# Designing a minibinder against Corynebacterium phospholipase

Target, a phospholipase from Corynebacterium: MIYSLETRDMPGYGNWCGPGHSGPGAPINTLDSLCQKHDKCYGSRGYFACSCDRELVQGIRKNRGKFNGVGENAMALAIATYFNSALCNPLA

Starting minibinder: EELTEEEREERKRLAREKFDNFLDAVEDFVRELNELAESDADADEVRLVASTARTLLLPKFDQFEELSDEERAERYARAKELFEAALEKLEERA

Computed backbone of the complex, before any changes:
């Protein structure tokens, strides 16, 4: 069985994380700002660009001290876990 | 379009690497789920994390199941069991 784009079923978080969450508005917190950067990265480099996913995961790792509360931390880790193992386009 | 045998083996190796990375990350994530379930986090926040875990991460276990060899089988089964238990606890709270 082939898994396809189930990420579109993710509930939205903040202004920039998840389907239908591509602004407008400023990011609401550090995690949301990383999602904004990732959304814009896909816009610039193409859907599923591996470099965009890699930068998102690295950004979450670098910013662990800036996530507020257990919920933002858990959400950040869920997103990093997903994208660290996601299929992506290695040519971008 | 057509893969050589060498390219096919390289993709298999990379898929197993992604599986190992997933298992490492899931073990950390299960700890975060259990902490969240025991915290005073607001119900909307709990519900959002639980929904994200169920929709994004739970299907990854099915995706990786056929890559689970004898070496990984016990770790996979334990990780999945712990993930499901933590997720159910979180959903009961939400």
């Amino acid at each position: 069985m082939i898994y396809s784009l189930e990420t579109r079923d993710m509930p939205g978080y903040g202004n920039w994380c998840g389907p239908g969450h591509s602004g407008p508005g400023a990011p609401i917190n550090t995690l949301d700002s990383l999602c904004q950067k990732h959304d814009k990265c896909y816009g610039s480099r193409g859907y599923f660009a591996c470099s965009c996913d890699r930068e998102l995961v690295q950004g979450i790792r670098k910013n662990r001290g800036k996530f507020n509360g257990v919920g933002e931390n858990a959400m950040a880790l869920a997103i990093a876990t997903y994208f660290n193992s996601a299929l992506c386009n290695p040519l971008a | 379009e057509e893969l050589t045998e060498e390219e096919r083996e390289e993709r298999k190796r990379l898929a197993r690497e992604k599986f190992d990375n997933f298992l490492d990350a899931v073990e950390d994530f299960v700890r975060e789920l259990n902490e969240l379930a025991e915290s005073d986090a607001d119900a909307d926040e709990v519900r959002l994390v639980a929904s994200t875990a169920r929709t994004l991460l739970l299907p990854k276990f099915d995706q990786f199941e056929e890559l689970s060899d004898e070496e990984r089988a016990e770790r996979y089964a334990r990780a999945k069991e712990l993930f499901e238990a933590a997720l159910e606890k979180l959903e009961e709270r939400a």

None of these binders has been made or tested, so every structure and outcome here is a computed prediction.

## The later turns of helix 1 and their neighbours

Round 1. What happens when the binder takes three swaps: D to Y at position 28, L to S at 36 and L to G at 48?

Prediction: A large loss, with no reliable placement on the target. In the starting design, L36 rests against the target's V70, L48 covers its P11, Y13 and M75, and D28 only grazes L77. Removing both leucines probably costs nonpolar surface, though no single swap can be blamed.

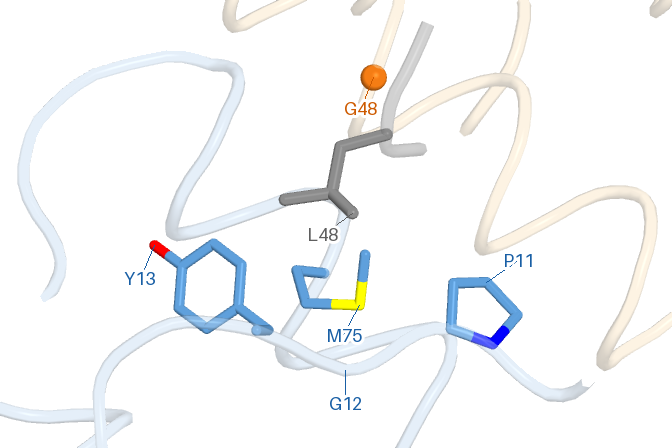
L to G at binder position 48 near the target's P11, Y13 and M75, with the old side chain gray, the new one orange and target residues blue. Only one of the repeated predictions is pictured each time, with dashes for its possible hydrogen bonds; some don't hold up in repeat predictions, and the text doesn't count them.

Round 2. How does the starting design fare with E to S at position 32 and F to M at 64?

Prediction: It scores far below the original, and its binding position is again uncertain. E32 had leaned on the target's L77, and F64 on S85. A shorter side chain and a lost ring may weaken both spots, but there are no dependable new contacts to check.

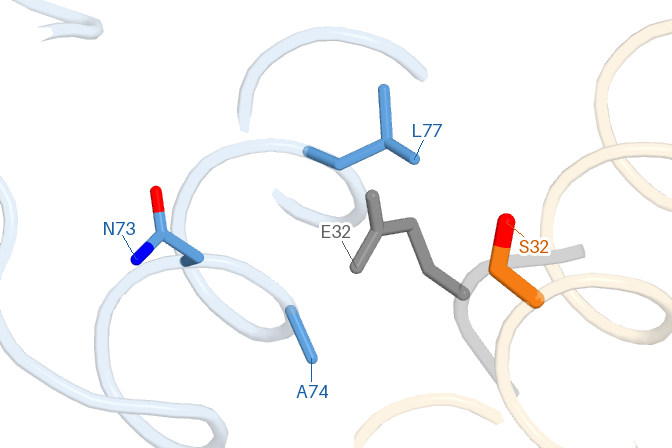
E to S at position 32, with the target's N73, A74 and L77.

Round 3. What about E to V at position 32, with S to V at 68 in a binder loop?

Prediction: The pair is predicted to stabilize the complex, and this becomes the working design. V32 keeps the target's L77 and adds A74, a nonpolar patch that plausibly suits valine better than charged glutamate. Position 68 has no lasting target contact before or after. Elsewhere, the binder's V49 reaches M75 and its T55 reaches D9.

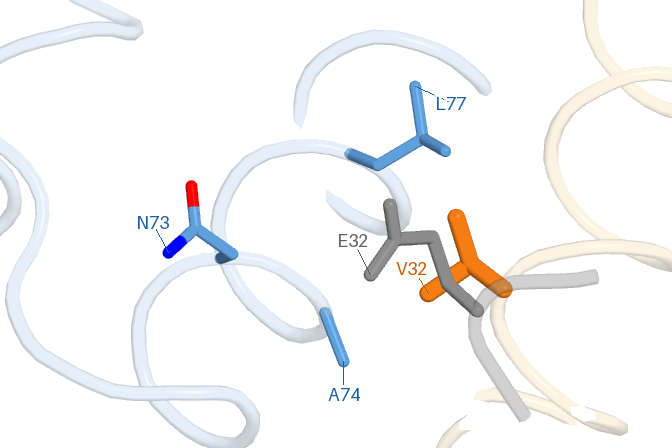
E to V at position 32, beside the target's N73, A74 and L77.

## The face of helix 2

Round 4. What follows from L to Q at position 48, K to L at 60 and F to Y at 64?

Prediction: A gain, so all three swaps enter the working design. Q48 retains only the target's Y13 from leucine's patch. L60 stays against Y82 but gives up lysine's hydrogen bonds to S85, while Y64 now hydrogen-bonds to the S85 backbone. Leucine may suit the aromatic ring, with tyrosine taking over the polar role. The binder also shifts, bringing its S39 to V70 and breaking its E45 bond to G71, so the credit cannot be divided.

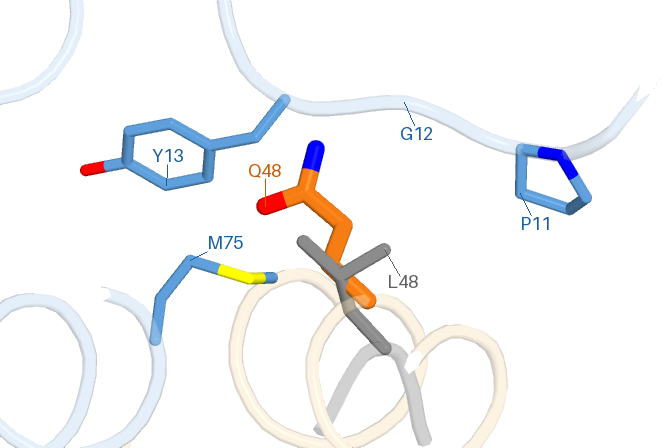
L to Q at position 48, with the target's P11, G12, Y13 and M75.

Round 5. Where do V to E at position 32 and Q to L at 48 leave the design?

Prediction: Below the working design, which stays as it is. E32 holds the target's L77 but loses A74, while L48 regains P11 and M75. The loss fits a preference for valine at 32, though either swap could contribute. Wider contact at 48 does not guarantee a gain.

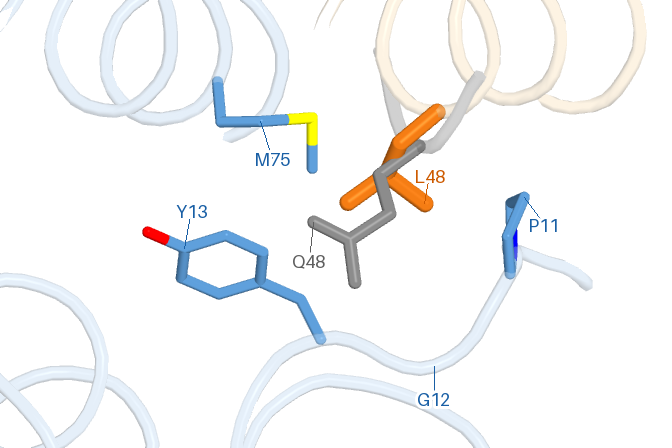
Q to L at position 48, near the target's P11, G12, Y13 and M75.

Round 6. What is the effect of T to E at position 55 and L to G at 60?

Prediction: These swaps strongly destabilize the modelled complex and are dropped. T55 had no regular partner, whereas E55 brings a negative charge up to the target's negative D9. G60 has no side chain to cover Y82. Repulsion and lost packing are both plausible causes, and the shifted binder's K18 and F22 also leave S85.

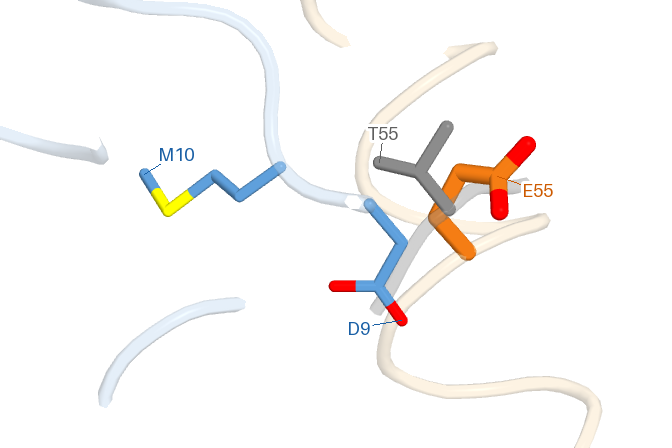
T to E at position 55, with the target's D9 and M10.

## Along the length of helix 1

Round 7. How do N to Q at position 21, L to F at 36 and Q to F at 63 compare?

Prediction: They score below the working design and are set aside. Q21, like the asparagine, only brushes the target's N84 and S85. F36 adds A74 to V70, and position 63 trades Y3 for L87. The binder's V49 loses M75 and its L57 loses A78, so the added bulk may disturb the central fit.

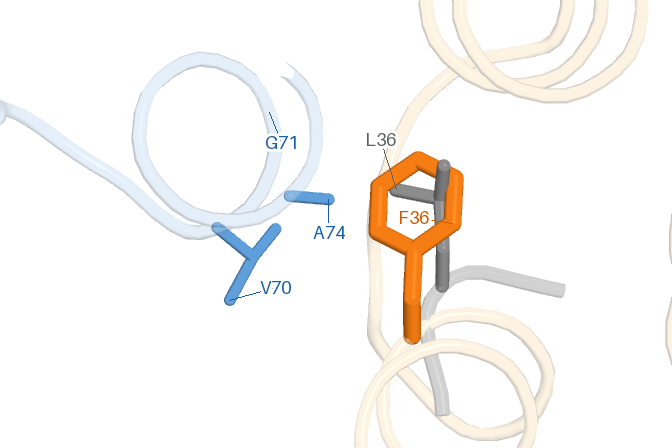
L to F at position 36, with the target's V70, G71 and A74.

Round 8. What comes of R to M at position 11, F to L at 29 and L to M at 33?

Prediction: The trio scores above the working design and is carried forward. R11 had no settled target contact, but M11 lies against the target's Y3, L5 and P90, a hydrophobic group suited to a flexible nonpolar side chain. L29 keeps L77 and A78 and adds T81, while position 33 remains off the interface. The binder's L14 also reaches L87, and its L36 reaches A74. The extended nonpolar surface may explain the gain, though no swap is tested alone.

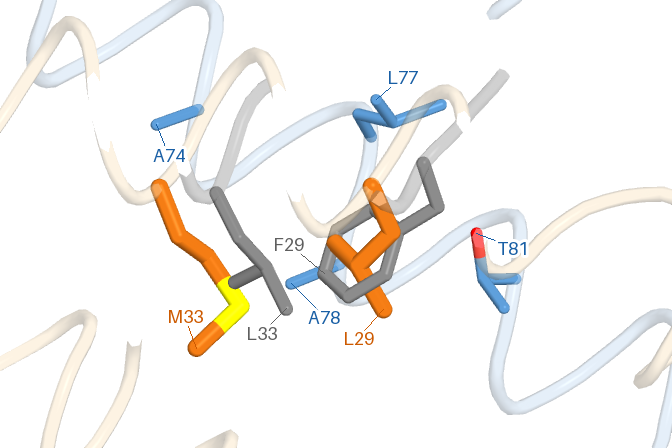
F to L at position 29 and L to M at 33, with the target's A74, L77, A78 and T81.

## Helix 2 beside the target's P11 loop

Round 9. Do T to I at position 52 and Q to M at 63 change anything?

Prediction: The result is about level, and neither swap is kept. I52 adds the target's P11 to threonine's M75 contact, while position 63 moves from I2 to L87. The binder's L14 loses L87 and its E66 loses I2, so the changes may simply cancel.

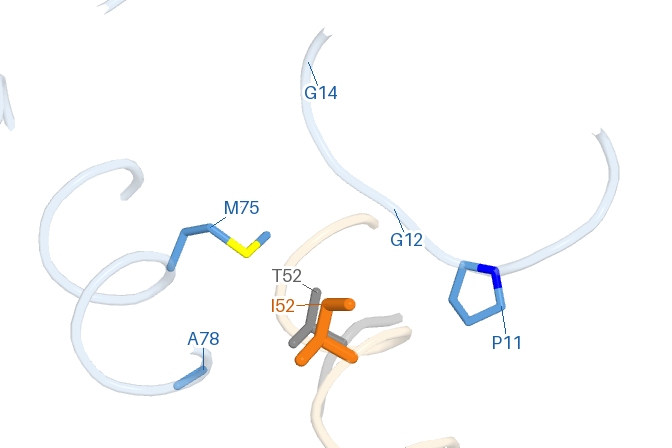
T to I at position 52, with the target's P11, G12, G14, M75 and A78.

Round 10. What about A to S at position 43, S to D at 51 and E to P at 66?

Prediction: No clear gain or loss, so the working design stands. Position 43 stays clear of the target, D51 picks up the target's P11, and P66 gives up glutamate's contact with I2. These look like peripheral positions with some freedom.

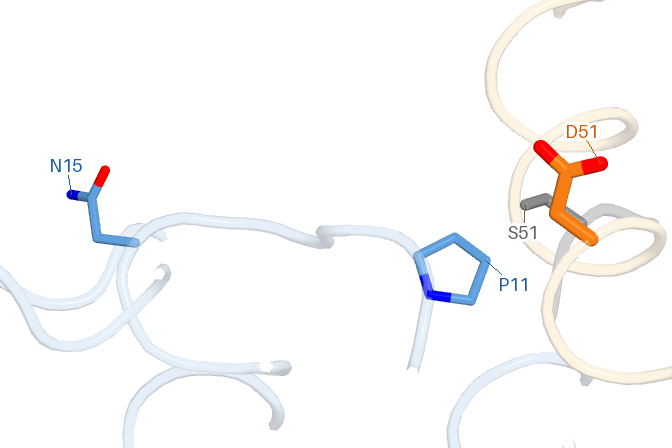
S to D at position 51, near the target's P11 and N15.

Round 11. How does the complex respond to Q to V at position 48 and L to W at 60?

Prediction: It is destabilized, and the swaps are discarded. Q48 by now only skims the target's M75, whereas V48 meets P11, Y13 and M75. W60 leaves Y82 for S85 and A86, perhaps because it is too large for leucine's place. The binder shifts, separating its M11 from P90 and its L14 from L87 and C88.

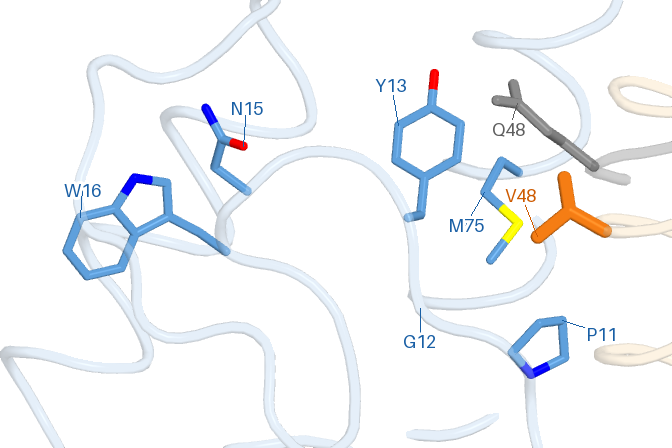
Q to V at position 48, with the target's P11, G12, Y13, N15, W16 and M75.

## Both ends of the helical pair

Round 12. What results from K to R at position 18, L to Y at 36 and L to F at 67?

Prediction: A large loss, leaving the working design unchanged. K18 hydrogen-bonds to the backbone of the target's N84, while R18 bonds to that of F83 and A86 instead. Y36 keeps V70 but loses A74, and F67 loses leucine's hold on I2 and Y3. The rings may fit poorly where leucines sat, and arginine's new bonds do not rescue the combination.

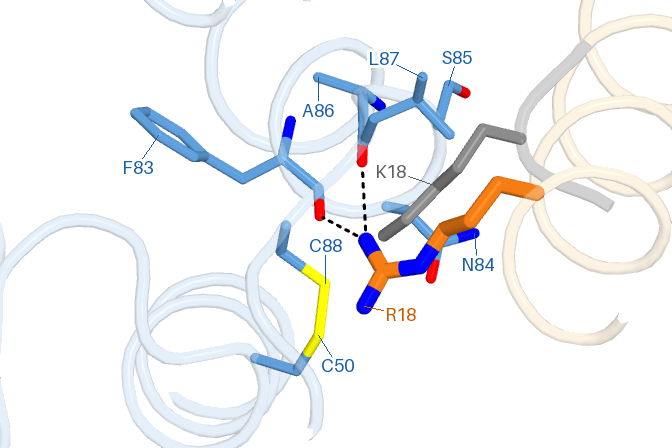
K to R at position 18, with the target's C50 and its stretch from F83 to C88.

Round 13. Where does the design land with F to L at position 22, S to D at 51 and L to V at 60?

Prediction: Roughly even with the working design, which is retained. L22 keeps the target's S85 but loses T81, and D51 again meets P11. V60 still touches Y82, suggesting that a smaller nonpolar side chain serves here if it reaches the ring.

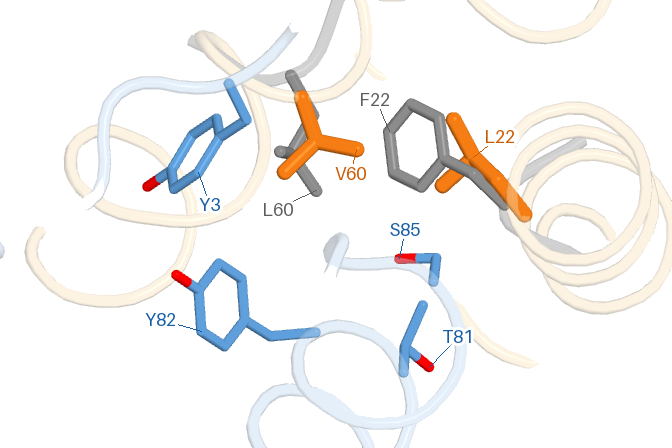
F to L at position 22 and L to V at 60, with the target's Y3, T81, Y82 and S85.

Round 14. What do L to A at position 3, L to G at 36 and L to I at 67 do?

Prediction: They score far below the working design and are not adopted. Position 3, in a loop, has no stable target contact either way. G36 loses the target's A74 and hardly reaches V70, and glycine also tends to weaken helices. I67 loses I2 and Y3, hinting that leucine's shape matters. The pose moves, and the binder's M11 and L14 slip from P90 and from L87 and C88, respectively.

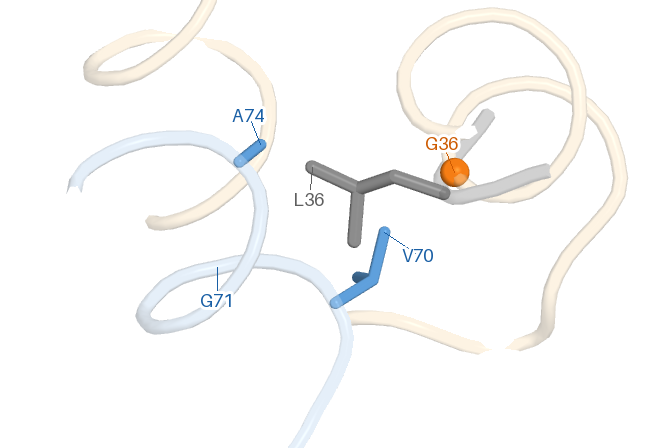
L to G at position 36, with the target's V70, G71 and A74.

Round 15. What is the outcome of T to D at position 52, L to Y at 56 and Y to F at 64?

Prediction: The complex is greatly destabilized, so the working design stays. D52 nearly loses the target's M75, a poor partner for a charge. Y56 keeps Y82 but loses P11. F64 still touches S85 but lacks the hydroxyl for the backbone hydrogen bond. Any of these could contribute, and the binder shifts, again loosening its M11 and L14.

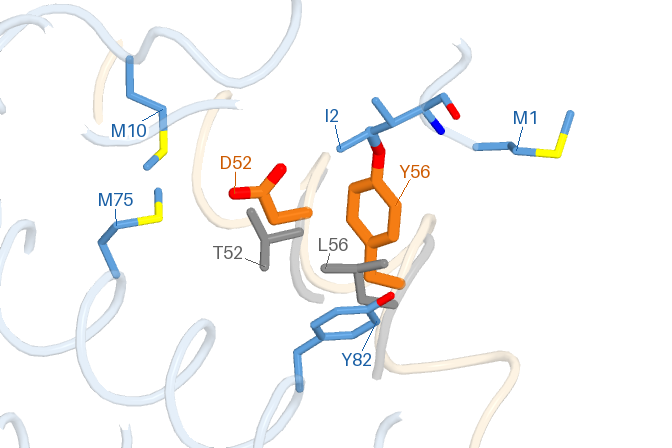
L to Y at position 56 and T to D at 52, with the old binder laid onto the new pose near the target's M1, I2, M10, M75 and Y82.

Round 16. How do Q to I at position 48 and L to S at 60 fare?

Prediction: The loss is large, and neither swap is kept. I48 spreads over the target's P11, Y13 and M75, but small, polar S60 leaves Y82. The binder moves, and its M11 and L14 lose the same partners as before. As with glycine and tryptophan at 60, a loss accompanies leaving Y82, although isoleucine may share the blame.

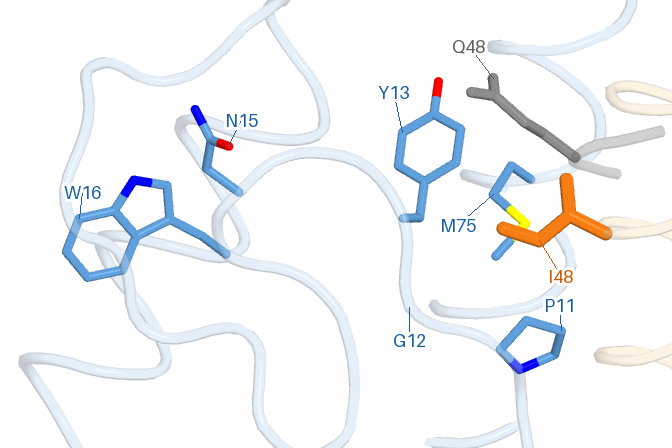
Q to I at position 48, with the target's P11, G12, Y13, N15, W16 and M75.

## What the target favors

The best design overall comes from round 8 and includes the swaps from rounds 3 and 4. It is predicted to score far above the start, with a confidently modelled interface.

Final minibinder: EELTEEEREEMKRLAREKFDNFLDAVEDLVRVMNELAESDADADEVRQVASTARTLLLPLFDQYEELVDEERAERYARAKELFEAALEKLEERA

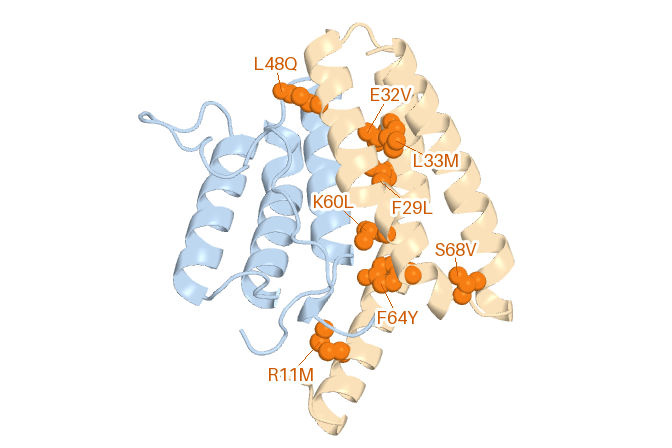
The whole final complex, with the target pale blue, the binder pale orange and side chains that differ from the start as orange spheres.

The predictions favor medium-sized nonpolar side chains along the target's helical surface. The binder's L29, V32, L36, V49 and L57 cover the stretch from the target's V70 to Y82, with L56 and a leucine or valine at 60 against the Y82 ring. At one end, the binder's M11, L14 and L67 engage the target's N-terminal residues and its L87 to P90 segment.

The favored polar contacts go to the target's backbone, from K18 and N21 to N84 and from Y64 to S85. Glutamine at 48 appears in the best design, even though nonpolar alternatives touch more of the target.

The predictions argue against tiny or aromatic residues at 36, glycine, serine or tryptophan at 60, phenylalanine or isoleucine at 67, and acids at 52 or 55, beside the target's M75 and D9. Every swap is made in combination, so these preferences remain inferences.